# Side-chain replacements in a minibinder against a polyketide cyclase

The target is a polyketide cyclase from Micrococcaceae.

Target sequence: MTQQRTGANVLKREITVTVREHSTAPAHTVFEVLADLRLHPGWGGAEASTLLSIEAPPGQATAGTEFTSTAEDAICRMRDSSVVTEAVRPSRFERVTESALESKKKGTQADWLLVHRYEIHPDGNQSDVTYTCRLVRATALPGPLAMFGIPVLRSLAAGEWARASRAGLRRLIVAAQSTARA

Starting binder sequence: MNIEKVFSKEDLDRLAALAVGVTPANYPDVVAAMERIKEKYKDSADGVEFVETLLDFVAFRNKGLTVGDLMFR

This is the structural model for those sequences.
């Protein structure tokens, strides 16, 4: 586990999103795409975010596999240190990410702890994929991300996160479906 | 600070409805309405920040962007 930063957490509770999408690819193919971390830039990110680089071992990741990555979107640049915490073929894949964010507008720095979990359920020769993300800690919520820390905006913020997560999950599924056809 | 102590109930409800209901067709009207409320509360730093957060959100939505994009990666 990467060493935690010492800034104060601004979240009163973890924030969690769960989304589910159907895949015409079988469960083992979805898992194979997830676990080959070098494929991640091809599907990582949502509609407007970009995974810029990844440094990861070749092959299928297992529990304990560490990797680093960089990403950006319209709000922030990010440097991530991740560890795969579960990789149970073909049904479960989880990683924990420590993310150092810098906002583009004001240069605000934030440290986040995220848990990304995929559960893949066979459906004959196809599958259903559930993605759960937990924002466990955050030292700041830059720009419009501040909505995630404002109770009266909770439903709207949850909707935004679910929309982004569903879009990203569909990108993973498209990659898996393309692999299965090949 | 409790945003409910900053805004009247009516203004807070209006802000929430504007944000939830934004579409490409009504975007300019939504922005104008939010800017009027921001001006009304210009002496409240918390009030201005809240409205600016919502303006950023609707601007992202209008560009086809989702605020939470960086959370999925």
């Amino acid at each position: 586990m990467t060493q935690q930063r010492t800034g104060a957490n601004v979240l009163k509770r973890e924030i969690t999103v769960t989304v589910r999408e159907h895949s015409t690819a079988p469960a083992h193919t979805v898992f194979e795409v997830l676990a080959d971390l070098r494929l991640h830039p091809g599907w990582g990110g949502a509609e407007a975010s970009t995974l810029l680089s990844i440094e990861a071992p070749p092959g299928q990741a297992t529990a304990g596999t560490e990797f680093t990555s960089t990403a950006e979107d319209a709000i922030c640049r990010m440097r991530d240190s991740s560890v795969v915490t579960e990789a149970v073929r073909p049904s479960r894949f989880e990683r924990v990410t420590e993310s150092a964010l810098e906002s583009k507008k004001k240069g605000t720095q934030a440290d986040w702890l995220l848990v990304h979990r995929y559960e893949i359920h066979p459906d004959g020769n196809q599958s259903d994929v559930t993605y759960t993300c937990r924002l466990v800690r955050a030292t700041a919520l830059p720009g419009p991300l501040a909505m995630f820390g404002i109770p009266v905006l909770r439903s709207l913020a949850a909707g935004e996160w679910a929309r982004a997560s569903r879009a990203g999950l569909r990108r993973l599924i498209v990659a898996a479906q393309s692999t299965a056809r090949a | 600070m409790n945003i409910e102590k900053v805004f009247s109930k009516e203004d807070l409800d209006r802000l929430a409805a504007l944000a939830v209901g934004v579409t490409p067709a009504n975007y300019p009207d939504v922005v104008a309405a939010m800017e009027r409320i921001k001006e009304k509360y210009k002496d409240s730093a918390d009030g201005v920040e809240f409205v600016e957060t919502l303006l950023d959100f609707v601007a992202f939505r209008n560009k086809g962007l989702t605020v939470g994009d960086l959370m999925f990666r």

All structures and binding outcomes here are computational estimates, and none has been measured.

Trial 1. Leu54Arg replaces a leucine in the binder's third helix that rests against target Leu153. If this replacement is made, binding is predicted to be poorer than for the parent, the best design so far. The arginine cannot be placed reliably, but a charge probably suits this nonpolar spot badly. The starting design remains the parent.

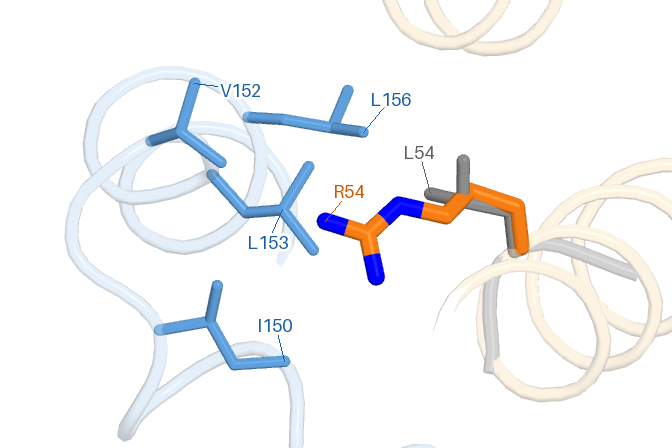
Leu54Arg laid onto the parent's pose, with the old side chain in gray, the new in orange, and target Ile150, Val152, Leu153 and Leu156 in blue. In every panel, a dashed line is a polar contact in that particular model; only those that persist from model to model count as bonds in the text.

Trial 2. Phe57Tyr, Phe60Leu and Phe72Ser come together. Binder Phe57 touches target Met147, Leu156 and Glu160; Phe60 touches target Ala74, Ile75 and Pro144; and Phe72, in the tail, sits among target residues including Trp43, Tyr131 and Leu169. With these in place, the binder is predicted to outbind the parent by far. Tyr57 keeps its neighbors and adds a hydrogen bond to target Glu160, which loses its salt bridge to binder Arg61. Leu60 gives up target Ala74, and Ser72 makes little contact. The new hydroxyl at 57 or reduced bulk elsewhere may help, but their effects cannot be separated. All three are carried forward.

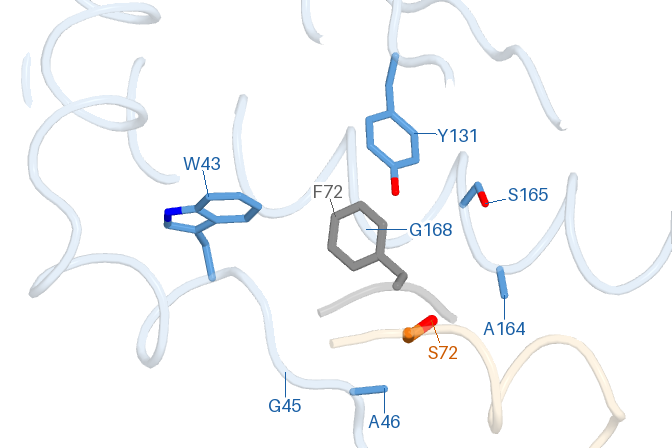
Phe72Ser beside target Trp43, Ala46, Tyr131 and Ser165.

Trial 3. Gly68Asn adds a side chain where the binder's fourth helix skims target Glu160, Trp161 and Ala164. With this replacement, computed binding comes out far weaker than for the parent. Asn68 meets target Phe148 and Trp161 and hydrogen-bonds to the backbone of Ala157, but binder Phe50 and Thr53 lose contacts. Glycine probably allows a closer fit, and it stays.

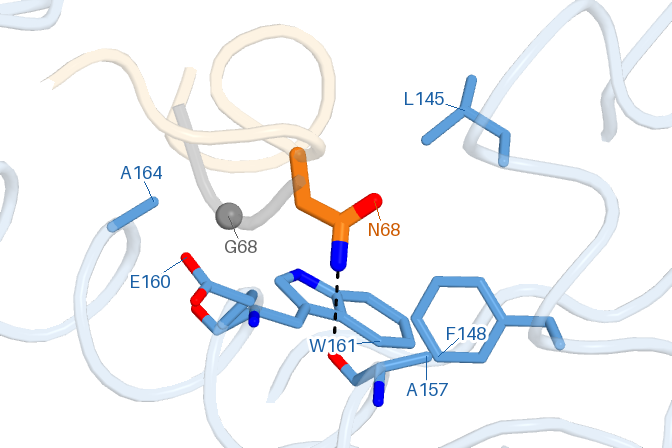
Gly68Asn among target Phe148, Ala157, Glu160 and Trp161.

Trial 4. Ala16Leu enlarges a residue in the binder's first helix that has no consistent target contact. When it is modeled, the complex is stabilized. Leu16 grazes target Val152 and Leu153, while binder Val67 gains contact with target Ala157 and Glu160. Leucine may extend the nonpolar face, though so light a touch explains little. It joins the parent.

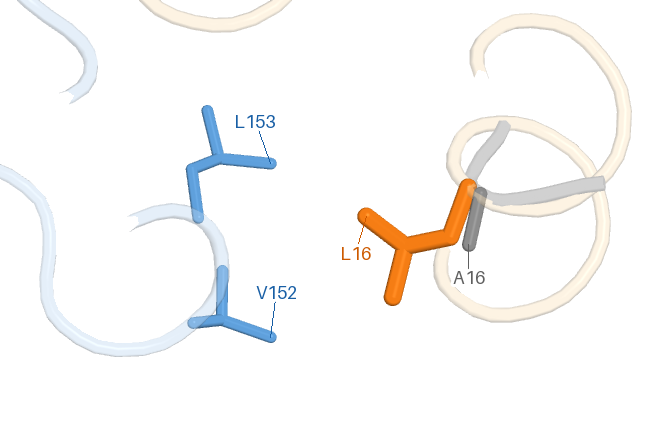
Ala16Leu near target Val152 and Leu153.

Trial 5. Ser72Glu alters a binder tail residue whose backbone now hydrogen-bonds to target Ser49. If it is made, predicted binding is comparable to the parent's. Glu72 lies against target Ala46 and Ala164 and hydrogen-bonds to Ser165. The cost of stripping water from a carboxylate may cancel these gains. Serine stays.

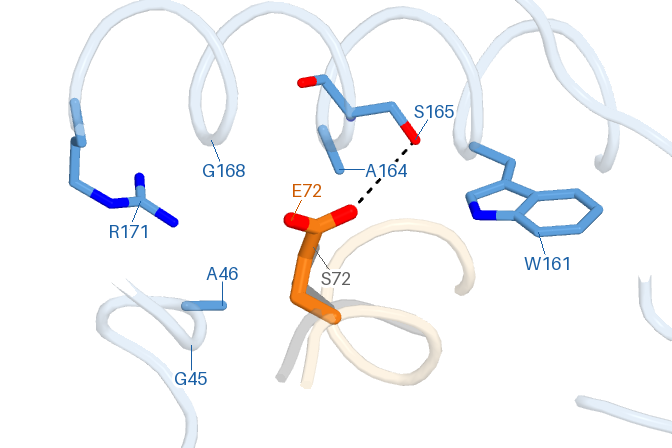
Ser72Glu beside target Ala46, Ala164 and Ser165.

Trial 6. Thr53Phe puts a ring on the binder's third helix, where threonine touches target Ala146. With it in place, the binder is expected to fall far short of the parent. Phe53 reaches target Pro144, Ala146, Met147, Ile150 and Leu153, but binder Phe50, Leu54 and Asp56 lose contacts. The ring seems to act as a wedge and is not kept.

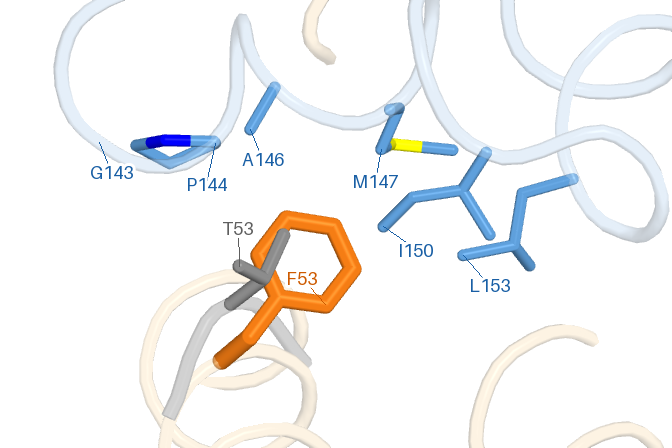
Thr53Phe among target Pro144, Ala146, Met147, Ile150 and Leu153.

Trial 7. Asp56Ile and Arg73Ala remove two charges. Binder Asp56 forms a salt bridge with target Lys105 and touches Gly143 and Pro144. The binder's terminal Arg73 lies on target Met78, pairs with Asp80 and hydrogen-bonds to Ser99. With both replacements, predicted binding comes out far weaker. Ile56 preserves the packing, but Ala73 hardly reaches the target. Losing both salt bridges is a plausible cause, and neither replacement is kept.

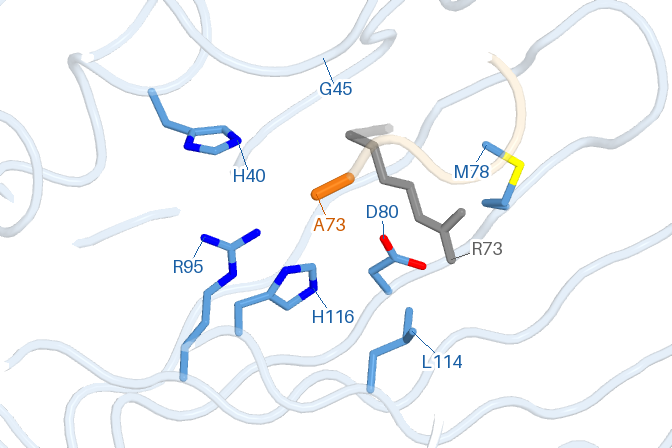
Arg73Ala near target Met78, Asp80 and Arg95.

Trial 8. Asp56Trp changes only the binder aspartate beside target Lys105, Gly143 and Pro144. When it is modeled, the complex is destabilized. Trp56 retains target Gly143 and Pro144 and adds Ile75, but cannot form the salt bridge. Extra nonpolar contact apparently does not make up for the charge, so Asp56 stays.

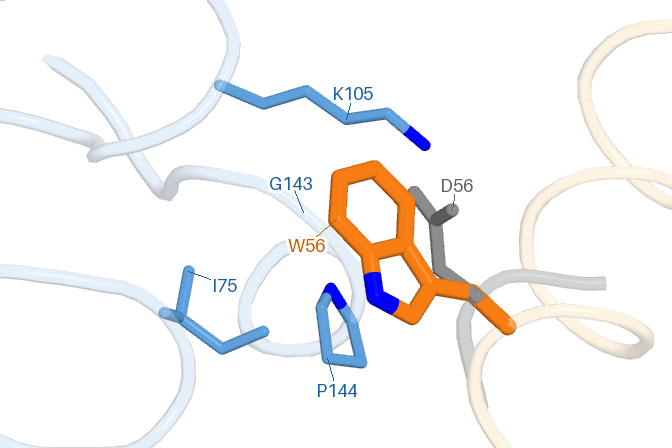
Asp56Trp beside target Ile75, Lys105, Gly143 and Pro144.

Trial 9. Tyr57Val and Val67Tyr swap two binder side chains. Tyr57 touches target Met147 and Leu156, while Val67, in the fourth helix, touches target Pro144, Phe148 and Ala157. Both hydrogen-bond to target Glu160, Val67 through its backbone. If the swap is made, binding is expected to be much poorer. Val57 reaches only target Met147, and Tyr67 lies against target Ile75, Pro144 and Glu160. Both hydrogen bonds vanish, which probably contributes. The parent stands.

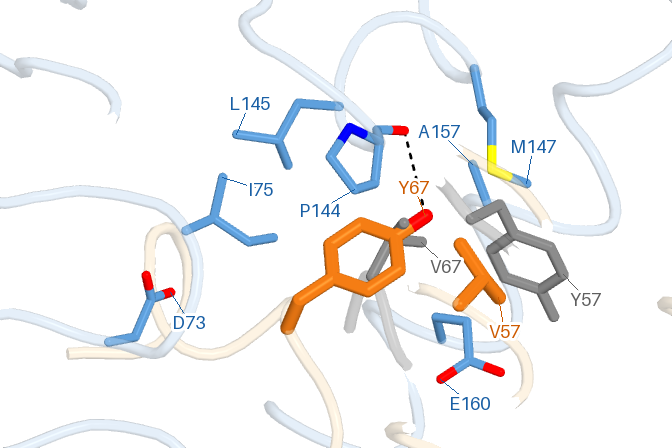
Val67Tyr and Tyr57Val among target Ile75, Pro144, Met147 and Glu160.

Trial 10. Val20Leu, Leu54Phe and Met71Asp are combined. Binder Val20 brushes target Leu156, Leu54 meets target Leu153, and Met71 nestles among target Trp112, Phe148 and Trp161. With these in place, the modeled binder greatly underperforms the parent. The pose shifts, and although Leu20 and Phe54 contact their respective target leucines, Asp71 leaves the aromatic cluster for target Tyr131. A carboxylate is probably a poor substitute for methionine there, though it is not tested alone. None is kept.

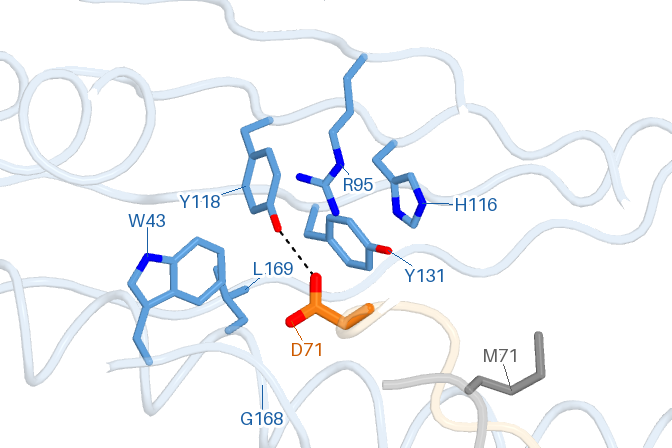
Met71Asp, with the parent laid onto the new pose, near target Trp43, Arg95 and Tyr131.

Trial 11. Ile3Ala trims a binder loop residue touching target Val152, and Glu49Phe replaces a third-helix residue with no consistent target contact. With this pair, computed binding comes out stronger than for the parent. Ala3 only brushes target Val152, Phe49 settles on target Ile150, and binder Thr53 gains target Met147. Covering Ile150 with a nonpolar ring is a plausible benefit, but the credit belongs to the pair. Both are carried forward.

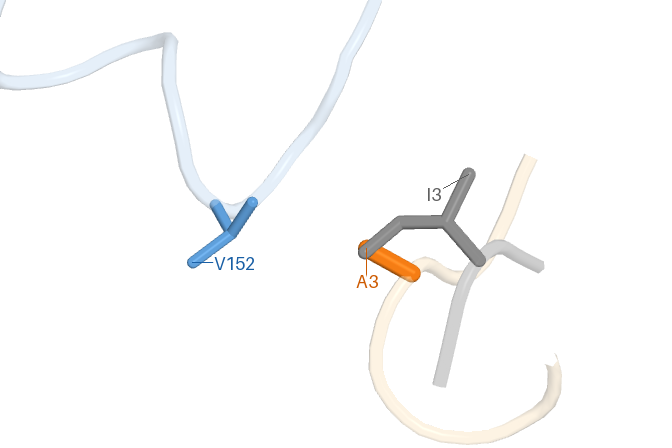
Ile3Ala beside target Val152.

Trial 12. Thr53Trp, Gly68His and Met71Phe introduce three aromatic side chains. Binder Thr53 touches target Ala146, Met147 and Ile150; Gly68 skims the target helix around Trp161; and Met71 contacts target Trp112, Phe148 and Trp161. When these are modeled, the complex is strongly destabilized. In a shifted pose, Trp53 meets target Pro144, Met147 and Leu153, His68 meets target Leu145, and Phe71 moves toward target Trp43 and Tyr131. The combined bulk probably prevents the original fit, and the parent is retained.

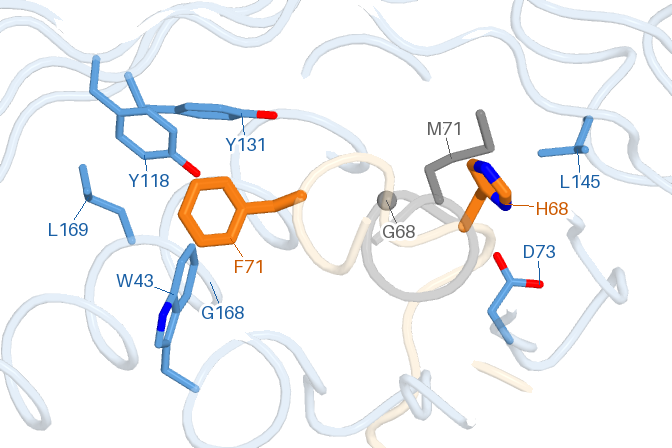
Met71Phe and Gly68His, with the parent laid onto the new pose, near target Trp43, Tyr118, Tyr131 and Leu145.

Trial 13. Phe49Val shortens the binder residue on target Ile150, and Gly68Lys lengthens the one next to target Glu160, Trp161 and Ala164. If both are made, predicted binding is far poorer. Val49 has no lasting contact, Lys68 leans on target Arg163 and Ala164, and binder Val67 loses its backbone hydrogen bond to target Glu160. Lost packing and crowding may both matter. Neither replacement is kept.

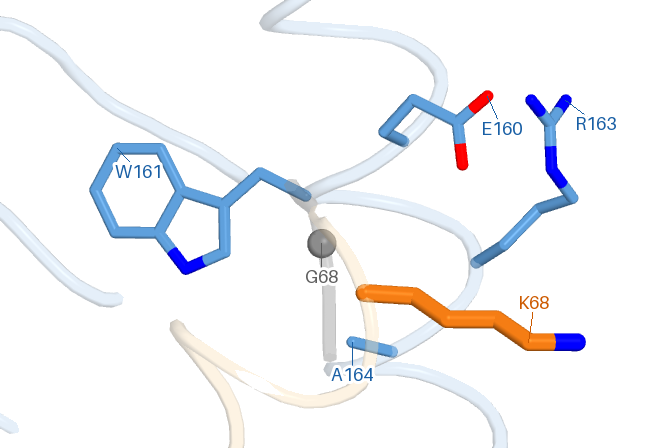
Gly68Lys beside target Glu160, Trp161, Arg163 and Ala164.

Trial 14. Thr53Phe is made in the current parent, whose threonine touches target Ala146, Met147 and Ile150. With it in place, the binder is predicted to trail the parent by a wide margin. The ring adds target Pro144 and Leu153, but binder Asp56 loses target Gly143 and Pro144. As in trial 6, it appears to gain contacts at its neighbors' expense, so threonine stays.

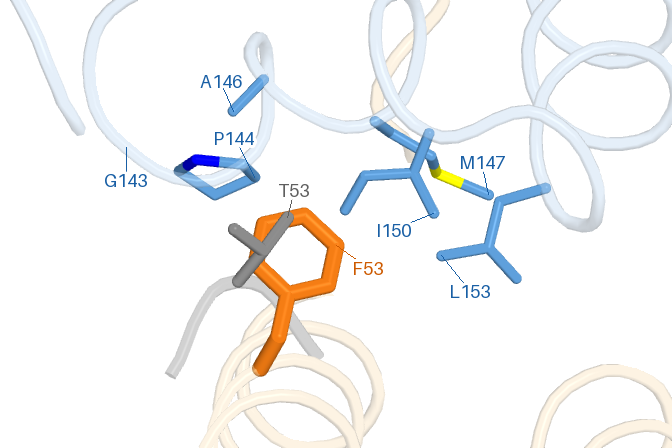
Thr53Phe among target Gly143, Pro144, Met147 and Ile150.

Trial 15. Thr53Ile, Val58Ile and Thr66Ser come together. Binder Thr53 touches target Ala146, Met147 and Ile150, Val58 has no regular target contact, and loop residue Thr66 rests on target Glu160. With these replacements, modeled binding comes out far weaker. Ile53 loses target Ile150, and Ile58 stays off the interface. Ser66 hydrogen-bonds to target Glu160, while binder Val67 loses its backbone bond to it. That exchange may be unfavorable, but no single replacement can be blamed. The parent is unchanged.

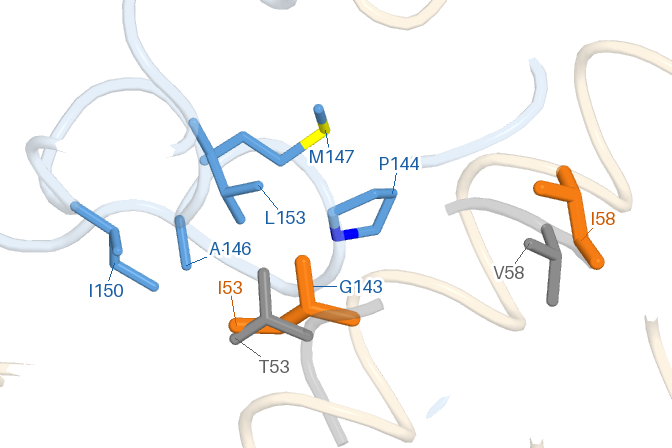
Thr53Ile and Val58Ile with target Ala146, Met147 and Ile150.

Trial 16. Leu54Phe enlarges the binder residue against target Leu153. When it is modeled, the complex is destabilized. Phe54 keeps that contact, but binder Phe50 loses target Val152 and Leu153, suggesting that the two rings compete for room. Leucine stays.

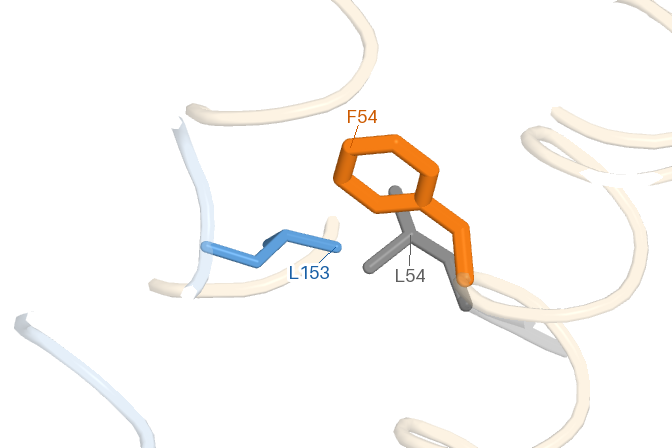
Leu54Phe beside target Leu153.

The best design overall is that of trial 11, which is predicted to bind far better than the start. It carries Ile3Ala, Ala16Leu, Glu49Phe, Phe57Tyr, Phe60Leu and Phe72Ser.

Final binder sequence: MNAEKVFSKEDLDRLLALAVGVTPANYPDVVAAMERIKEKYKDSADGVFFVETLLDYVALRNKGLTVGDLMSR

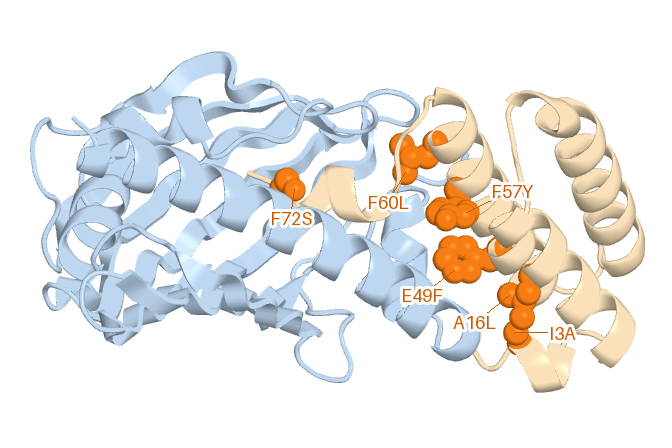
The whole final complex, with the target in pale blue, the binder in pale orange and the side chains that differ from the start as orange spheres.

The predictions favor nonpolar cover for target Ile150, Val152 and Leu153, supplied by binder Phe49, Phe50 and Leu54, with Leu16 at the edge. They also favor designs that keep compact Val67 against target Pro144 and Phe148, and flexible Met71 among target Trp112, Phe148 and Trp161. In the preferred design, binder Tyr57 and the Val67 backbone hydrogen-bond to target Glu160, Arg73 pairs with target Asp80, and Asp56 lies beside target Gly143 and Pro144. Support for the choices at binder positions 49, 57, 67, 71 and 73 comes only from combined replacements, and Phe50 is never varied. Position 72 accepts serine or glutamate about equally.

The predictions disfavor rings in place of binder Thr53, Leu54 or Asp56, arginine at 54, and every variant that gives Gly68 a side chain. At these positions, they favor a residue that leaves its neighbors' contacts intact over a larger one that touches more of the target.